# An antibody Fv interface with the archaeal UPF0235 protein HY449_04170

## The starting interface

The starting design is an antibody Fv that lies across several strands and an adjoining loop of its target, the archaeal UPF0235 protein HY449_04170. All structures and binding effects described here are computed, not measured.

Target sequence: MEKAGGEMIIHVKVKPKSGKREVESFGDGRYLVYLKEPPENGRANIELLNVLSKFLGTPATRIKIKTGFTSNNKMLEVS

Starting design: VH: QVQLQQSGPRLVRPSQTLSLTCAISGDSINKIFVSWSWIRQSPSRGLEWLGRTDYFDEWDNDYAVSVKSRITVNPDTSRNQFTLQLNSVTPEDTALYYCARQEFGSGGSGFNLDYWGQGTLVTVSS VL: QSALTQPASVSGSPGQSITISCTGTSSVAGNLEFVSWYQQHPDKAPKVLLYEVSKRPSGVSSRFSGSKSGNTASLTISGLQAEDQADYHCSSIDRDEKYVFGGGTKLTVL

The two are predicted to dock like this:
Amino acid sequence: MEKAGGEMIIHVKVKPKSGKREVESFGDGRYLVYLKEPPENGRANIELLNVLSKFLGTPATRIKIKTGFTSNNKMLEVS
Amino acid sequence: QVQLQQSGPRLVRPSQTLSLTCAISGDSINKIFVSWSWIRQSPSRGLEWLGRTDYFDEWDNDYAVSVKSRITVNPDTSRNQFTLQLNSVTPEDTALYYCARQEFGSGGSGFNLDYWGQGTLVTVSS
Amino acid sequence: QSALTQPASVSGSPGQSITISCTGTSSVAGNLEFVSWYQQHPDKAPKVLLYEVSKRPSGVSSRFSGSKSGNTASLTISGLQAEDQADYHCSSIDRDEKYVFGGGTKLTVL
């Protein structure tokens, strides 16, 4: 896990509209995330933060999308 | 270890489709947290990223805005290769084309292109 | 033009140190911590020298170092050698993780 101007950096590959809500750890701060919401209007991003918050045990306000806002490949900062 | 070998025609007529292939050895095209890109280089524009494909349950593509309406990147898992298709080419598309690999997360942010193909000079002229 | 600006050329003598700048404008200004540097010899593919500003891949000489200040990333080559004569490209990503390259810098070793 490596810092990039914040506390902790994680990498996420997201599958929106997958019919399930699931997180799998891939190791080295990498996660595979299945979401139900579509990507439109930021809906999948909101769901992503909530799902990661529950999985990591960290408040959603401490999880910030740093890059990949419109991409299924995202880098997030966890403080 | 990882090697990217390019192939394809070097002369393409205006309005036709440019098609190039990148064959991968020493790695799997569908490896999670790895993406595969096409980049081109010309004297007037320098290095220009065109697009990439990556795999998670399905193939996902991302393209540069400048070529988005004309480009397709096609992975082929059975042959462990990926292709570039650029439609409706003009002489402005004359360039040296490269394929390259990117790996996310392992030891860093993953935004460096760590393995490159040998390059294919494509000339678009009548 | 490019959202990453590099000088067109720089020169130095063997044994000296030189620095090549890469200045982020517009869409990449917030992402300079992800700058990578590539060395490209004539008729060869680019080869990564540095990533995340200052990290060196295995096998890259410690003569190559990187730094960042404000909106500018810098590649420094110490102990300049004739083999360092090449083109040098910086890259970063925009907010949608699309790659952006600088215009390139031709280094001449005199």

Numbering runs sequentially along each chain, rather than by an antibody scheme. Heavy-chain F33 (CDR-H1) and F56 (CDR-H2) cover the strand surface around target K13 and L32. Heavy-chain D54 forms a salt bridge with target K13, as heavy-chain D57 and E58 do with target K15. CDR-H3 reaches target H11 and M75. Light-chain E33 pairs with target K66, while CDR-L3 follows target T67, G68 and T70.

## CDR-H2 beside target K13, N72 and N73

Trial 1 changes D to L at heavy-chain position 54, and the predicted hold on the target loosens. The aspartate pairs with target K13 and hydrogen-bonds to target N73. A leucine side chain can do neither, a plausible cause, although the variant cannot be placed reliably. The starting design remains the incumbent, the best design so far.

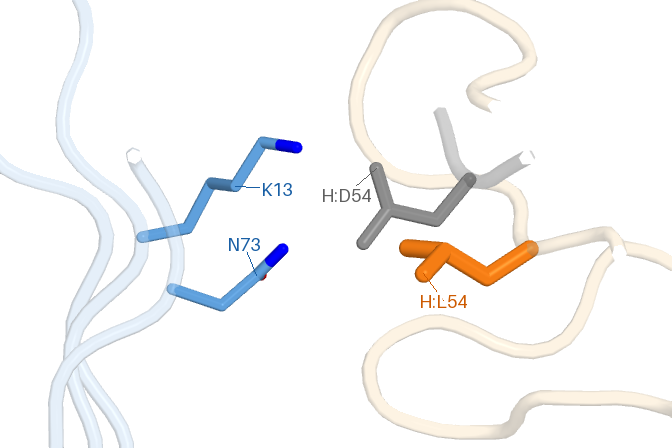
D to L at heavy-chain position 54, with the old side chain gray, the new one orange, and target K13 and N73 blue. Throughout, dashed lines are the polar contacts of just the one model drawn; some don't hold up in repeat predictions, and the text doesn't count them.

With D to M at heavy-chain position 60, in trial 2, computed binding comes out about equal to the incumbent's. Methionine rests against target N72, which aspartate only grazes, but heavy-chain D57 loses its salt bridge to target K15. These effects may cancel.

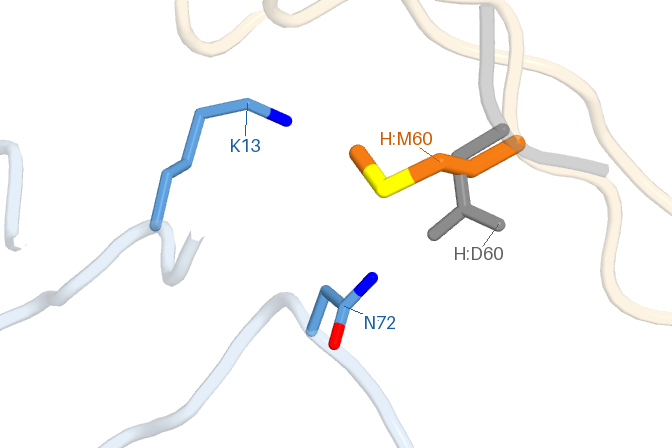
D to M at heavy-chain position 60, with target K13 and N72.

## CDR-L3 and the heavy-chain contact surface

When E to N at light-chain position 97 is modeled in trial 3, the complex is stabilized. Glutamate hydrogen-bonds to target T67 and lies against T67 and G68. Asparagine keeps the T67 contacts and adds hydrogen bonds to target S71 and the backbone of G68 and N73. Its shorter amide, both donor and acceptor, appears to suit this loop. The replacement is carried forward.

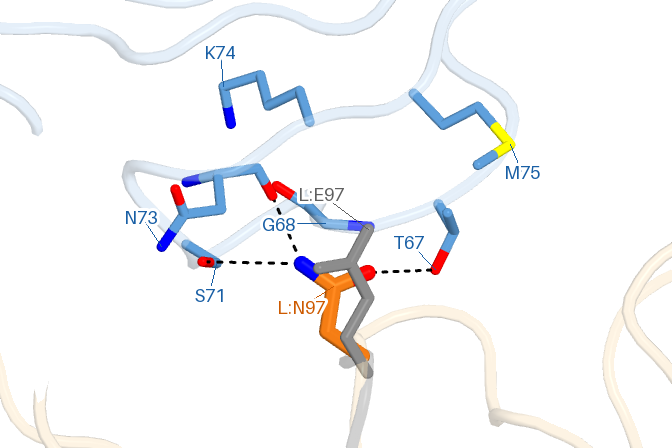
E to N at light-chain position 97, with target T67, G68, S71 and N73.

In trial 4, F to W at heavy-chain position 104 leaves the predicted hold essentially unchanged. Phenylalanine sits against target N73 in the new incumbent. The larger indole also reaches target M75, without evident benefit, and is not retained.

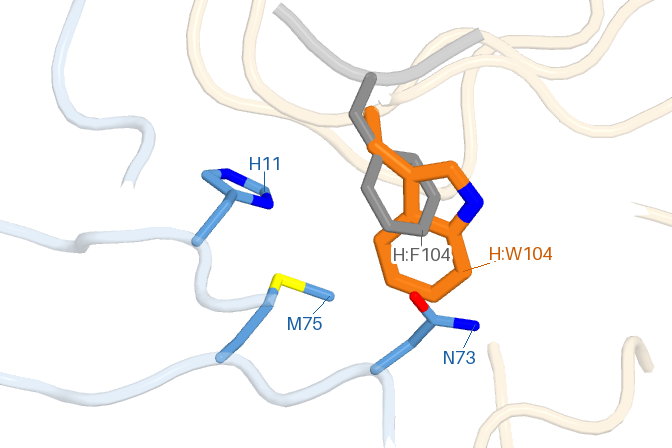
F to W at heavy-chain position 104, with target H11, N73 and M75.

Trial 5, F to W at heavy-chain position 33, gives computed binding about level with the incumbent's. Both rings contact target K13, F26 and R30, and tryptophan trades target L32 for Y31. Similar coverage probably explains the tie.

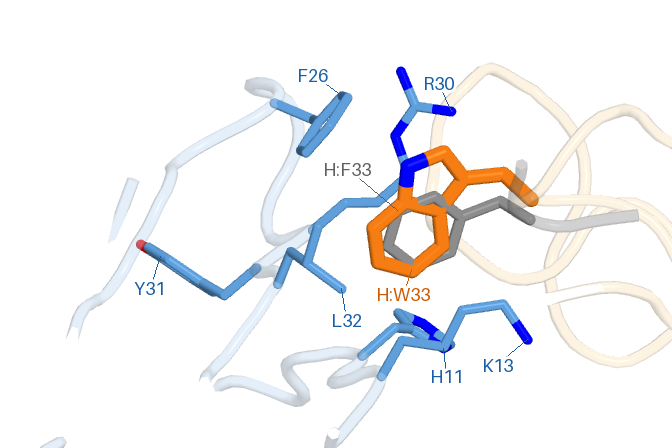
F to W at heavy-chain position 33, with target K13, F26, R30, Y31 and L32.

Modeling N to M at light-chain position 97, in trial 6, leaves the complex about as stable. Asparagine's hydrogen-bond network shrinks to a backbone bond with target T67, but methionine spreads over target T67, G68, N73, K74 and M75. Packing by this flexible side chain may compensate. The incumbent keeps asparagine.

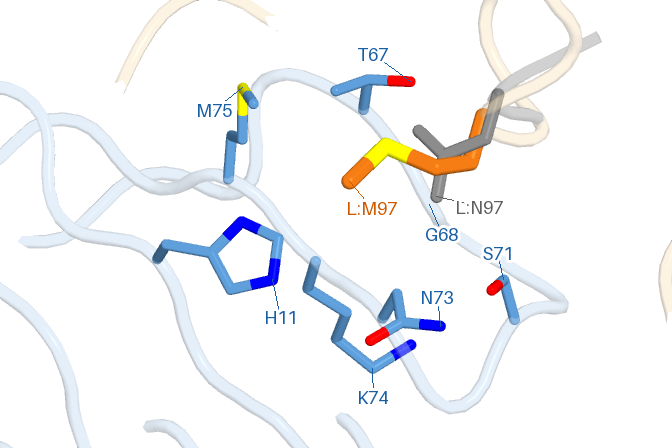
N to M at light-chain position 97, with target T67, G68, S71 and N73 to M75.

With D to N at heavy-chain position 60, in trial 7, the expected hold is much the same. The incumbent's aspartate hydrogen-bonds to target N72, whereas asparagine merely brushes it, suggesting that this bond contributes little.

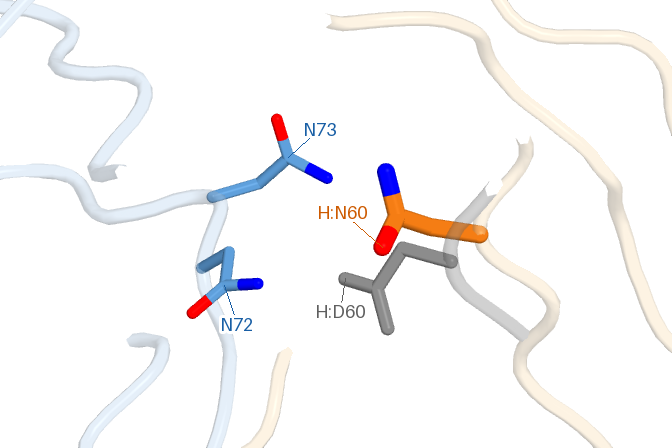
D to N at heavy-chain position 60, with target N72 and N73.

Trial 8 changes D to H at light-chain position 96, and predicted binding roughly matches the incumbent's. Histidine still hydrogen-bonds to target T70 but lacks aspartate's packing there and its bond to the T70 backbone. Heavy-chain D57 also comes away from target K15. The contacts do not explain why these losses are tolerated.

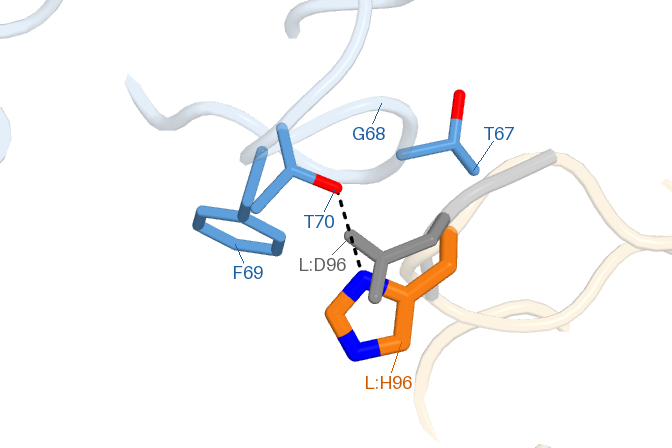
D to H at light-chain position 96, with target T67 to T70.

When trial 9 models F to L at heavy-chain position 56, stability is largely unaffected. Leucine retains target K13 and L32 but gives up V14, K15 and Y34, and heavy-chain D57 again leaves target K15. The retained nonpolar contact may be the part that matters. Phenylalanine stays in the incumbent.

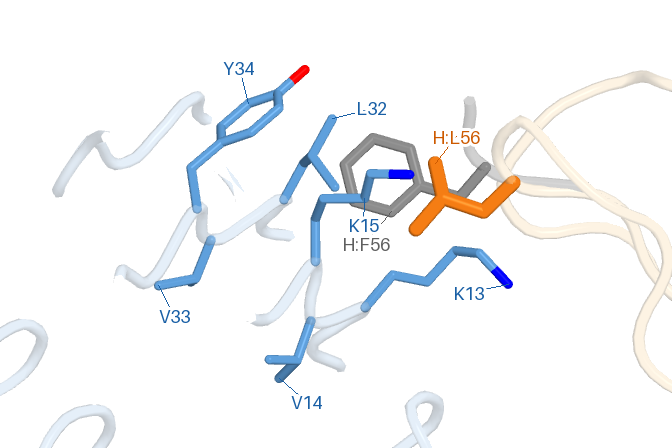
F to L at heavy-chain position 56, with target K13 to K15 and L32 to Y34.

In trial 10, F to Y at heavy-chain position 33 loosens the predicted hold. Tyrosine keeps target R30 but loses K13, F26 and L32, and a new hydrogen bond from light-chain D96 to the backbone of target F69 does not make up the difference. Since tryptophan is tolerated, the polar hydroxyl is a likelier obstacle than size.

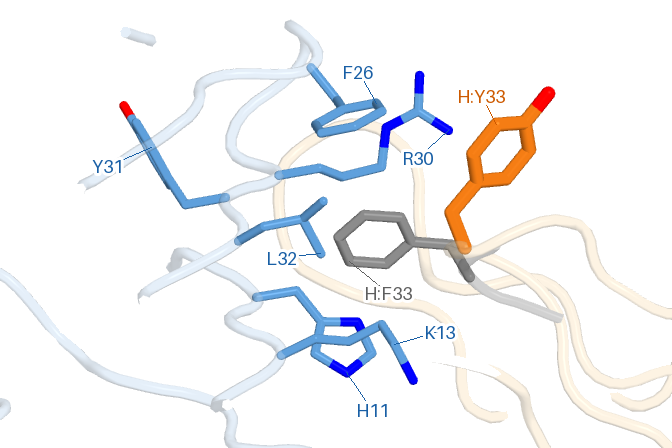
F to Y at heavy-chain position 33, with target K13, F26, R30 and L32.

## CDR-L1 near target T67

With N to Y at light-chain position 31, in trial 11, predicted binding comes out far stronger than the incumbent's. Asparagine has no consistent partner on the target, whereas tyrosine lies against target T67. Elsewhere, heavy-chain F104 gains target K74 and heavy-chain F111 leaves target M75. The ring plausibly spans a gap that asparagine cannot, and this variant becomes the incumbent.

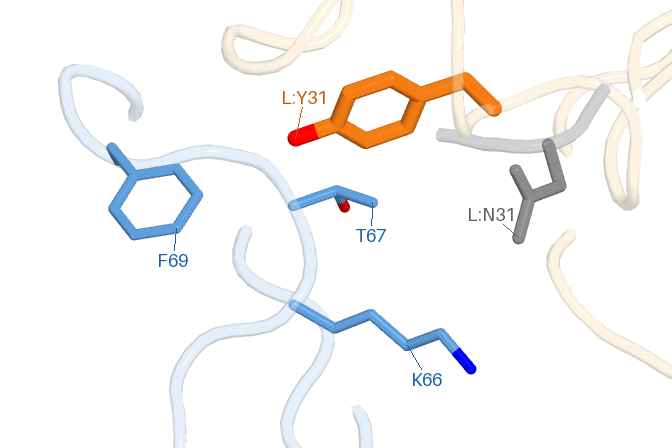
N to Y at light-chain position 31, with the old binder superposed on the new pose beside target K66, T67 and F69.

## CDR-H3 and CDR-H1 around target R30

When S to G at heavy-chain position 106 is modeled in trial 12, the complex is destabilized. Serine skims target R30, and glycine skims target D28 and R30. Heavy-chain F111 regains target M75, but heavy-chain F104 loses its backbone hydrogen bond to target R30, and light-chain E33 nears the like-charged target E77. Added loop flexibility may be responsible.

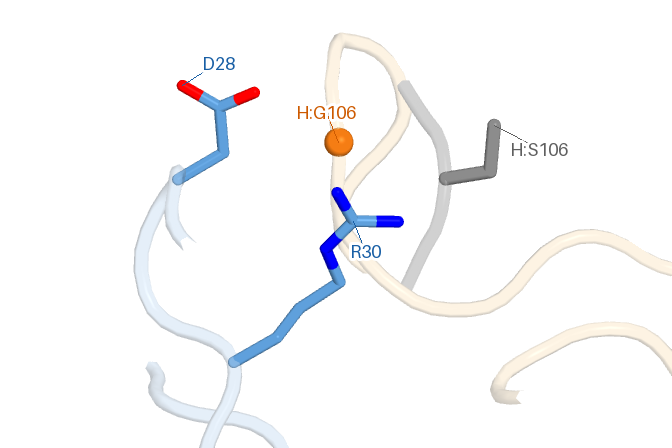
S to G at heavy-chain position 106, with target D28 and R30.

Trial 13 changes G to F at heavy-chain position 105, and the predicted hold loosens sharply. Glycine lightly touches target H11, D28 and R30, while phenylalanine grazes only D28. Heavy-chain S106 and F111 gain packing, but the incumbent's salt bridge from heavy-chain E103 to target R30 disappears, along with heavy-chain F104's bond to R30 and contact with target N73. The bulk seems to displace the loop.

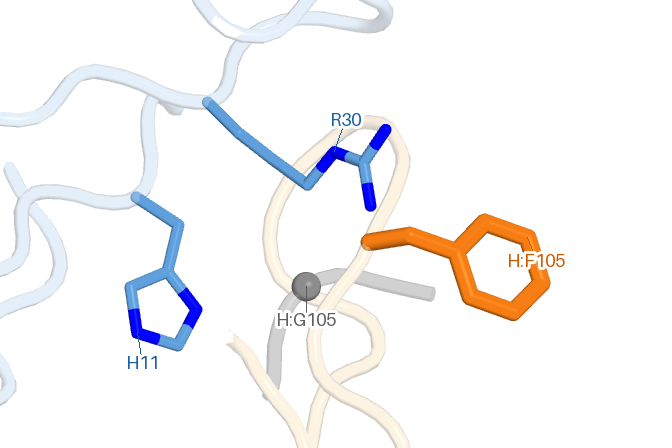
G to F at heavy-chain position 105, with target H11 and R30.

With F to E at heavy-chain position 33, in trial 14, computed binding is far weaker than the incumbent's. Of target K13, F26, R30 and L32, glutamate retains only F26. Heavy-chain I32 gains a backbone bond to target K13, and heavy-chain F104 shifts from target N73 to V12 and K13, while both CDR-H3 links to target R30 break. A carboxylate probably suits this patch poorly because it calls for nonpolar cover, despite the nearby positive charges.

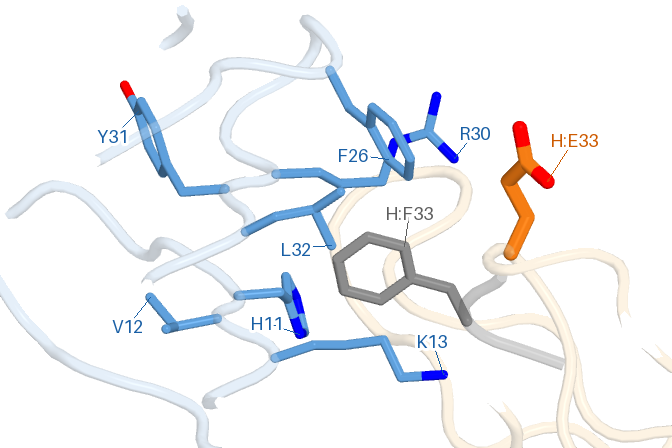
F to E at heavy-chain position 33, with target V12, K13, F26, R30 and L32.

In trial 15, G to Y at heavy-chain position 105 greatly destabilizes the modeled complex. Tyrosine finds no lasting contact in place of glycine's slight ones. Heavy-chain F111 recovers target M75, but heavy-chain E103 and F104 again lose their bonds to target R30, and F104 leaves target K74. As with phenylalanine, the loop apparently cannot hold its position with a ring here.

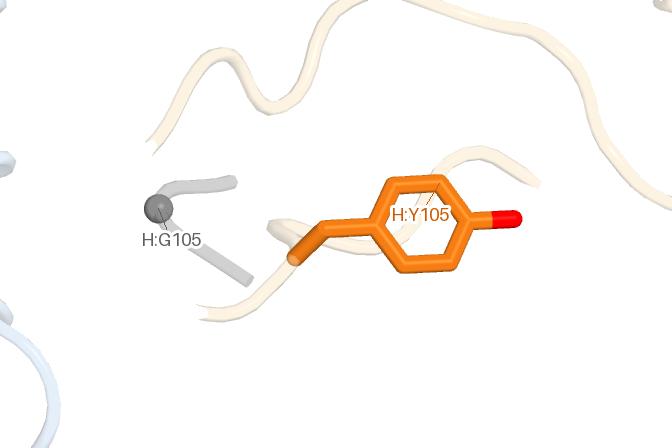
G to Y at heavy-chain position 105, with the old binder superposed on the new pose and no target residue near enough to draw.

## CDR-H3 and CDR-L3 around target N73

Trial 16, F to Y at heavy-chain position 104, leaves the expected hold about the same. Tyrosine gives up packing against target H11, K74 and M75 but preserves contact with target N73 and the backbone bond to target R30. All the rings tried here reach N73, which may explain their equivalence. Phenylalanine is kept.

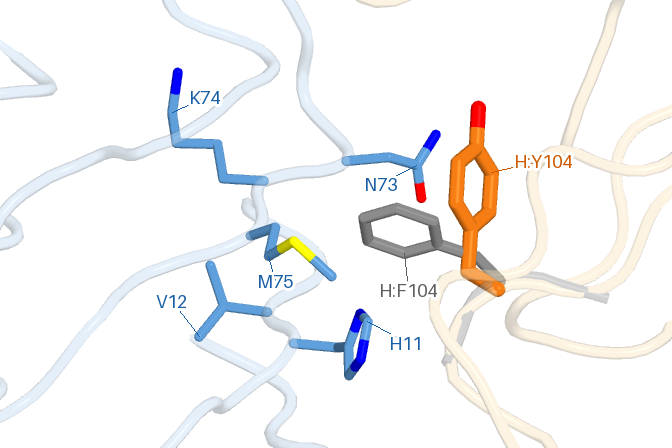
F to Y at heavy-chain position 104, with target H11 and N73 to M75.

With N to L at light-chain position 97, in trial 17, predicted binding falls far below the incumbent's. Leucine contacts target T67 and N73, with a backbone bond to T67, but loses asparagine's bonds to the target G68 and N73 backbone. Despite some gains elsewhere, heavy-chain F104 also loses target H11, R30 and K74. Branched leucine may be unable to compensate as methionine did, although methionine was tried in an earlier incumbent.

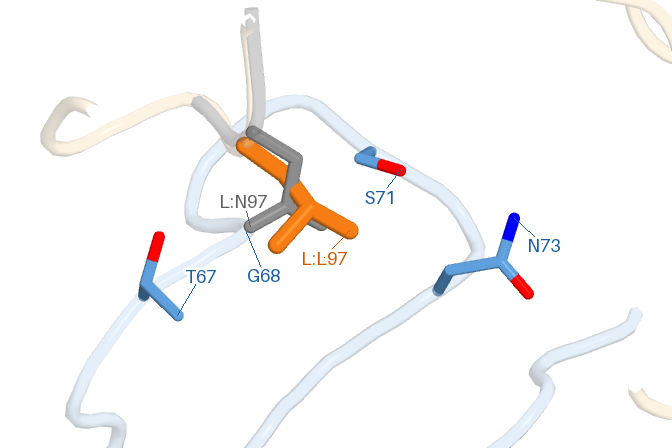
N to L at light-chain position 97, with target T67, G68, S71 and N73.

## The interface as a whole

The best design combines E to N at light-chain position 97 with N to Y at light-chain position 31, and is predicted to bind far better than the start.

Final design: VH: QVQLQQSGPRLVRPSQTLSLTCAISGDSINKIFVSWSWIRQSPSRGLEWLGRTDYFDEWDNDYAVSVKSRITVNPDTSRNQFTLQLNSVTPEDTALYYCARQEFGSGGSGFNLDYWGQGTLVTVSS VL: QSALTQPASVSGSPGQSITISCTGTSSVAGYLEFVSWYQQHPDKAPKVLLYEVSKRPSGVSSRFSGSKSGNTASLTISGLQAEDQADYHCSSIDRDNKYVFGGGTKLTVL

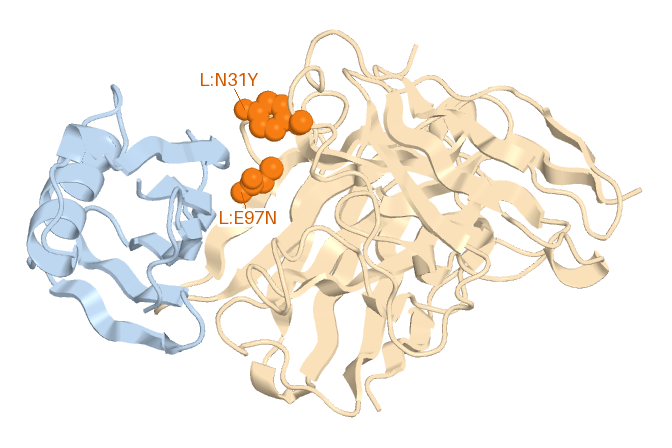
The final complex, with the target pale blue, the binder pale orange, and side chains that differ from the start as orange spheres.

Around target T67, the predictions favor tyrosine at light-chain position 31 and a short amide that bonds to the target backbone at light-chain position 97, where methionine is a possible alternative and leucine is strongly disfavored. On the strands, they favor phenylalanine or tryptophan over tyrosine or glutamate at heavy-chain position 33 and, with less structural certainty, aspartate at heavy-chain position 54 facing target K13. Heavy-chain positions 56, 60 and 104 and light-chain position 96 tolerate the replacements tried. In CDR-H3, the predictions favor keeping heavy-chain G105 and S106, and avoiding bulk or flexibility that draws heavy-chain E103 or the F104 backbone away from target R30.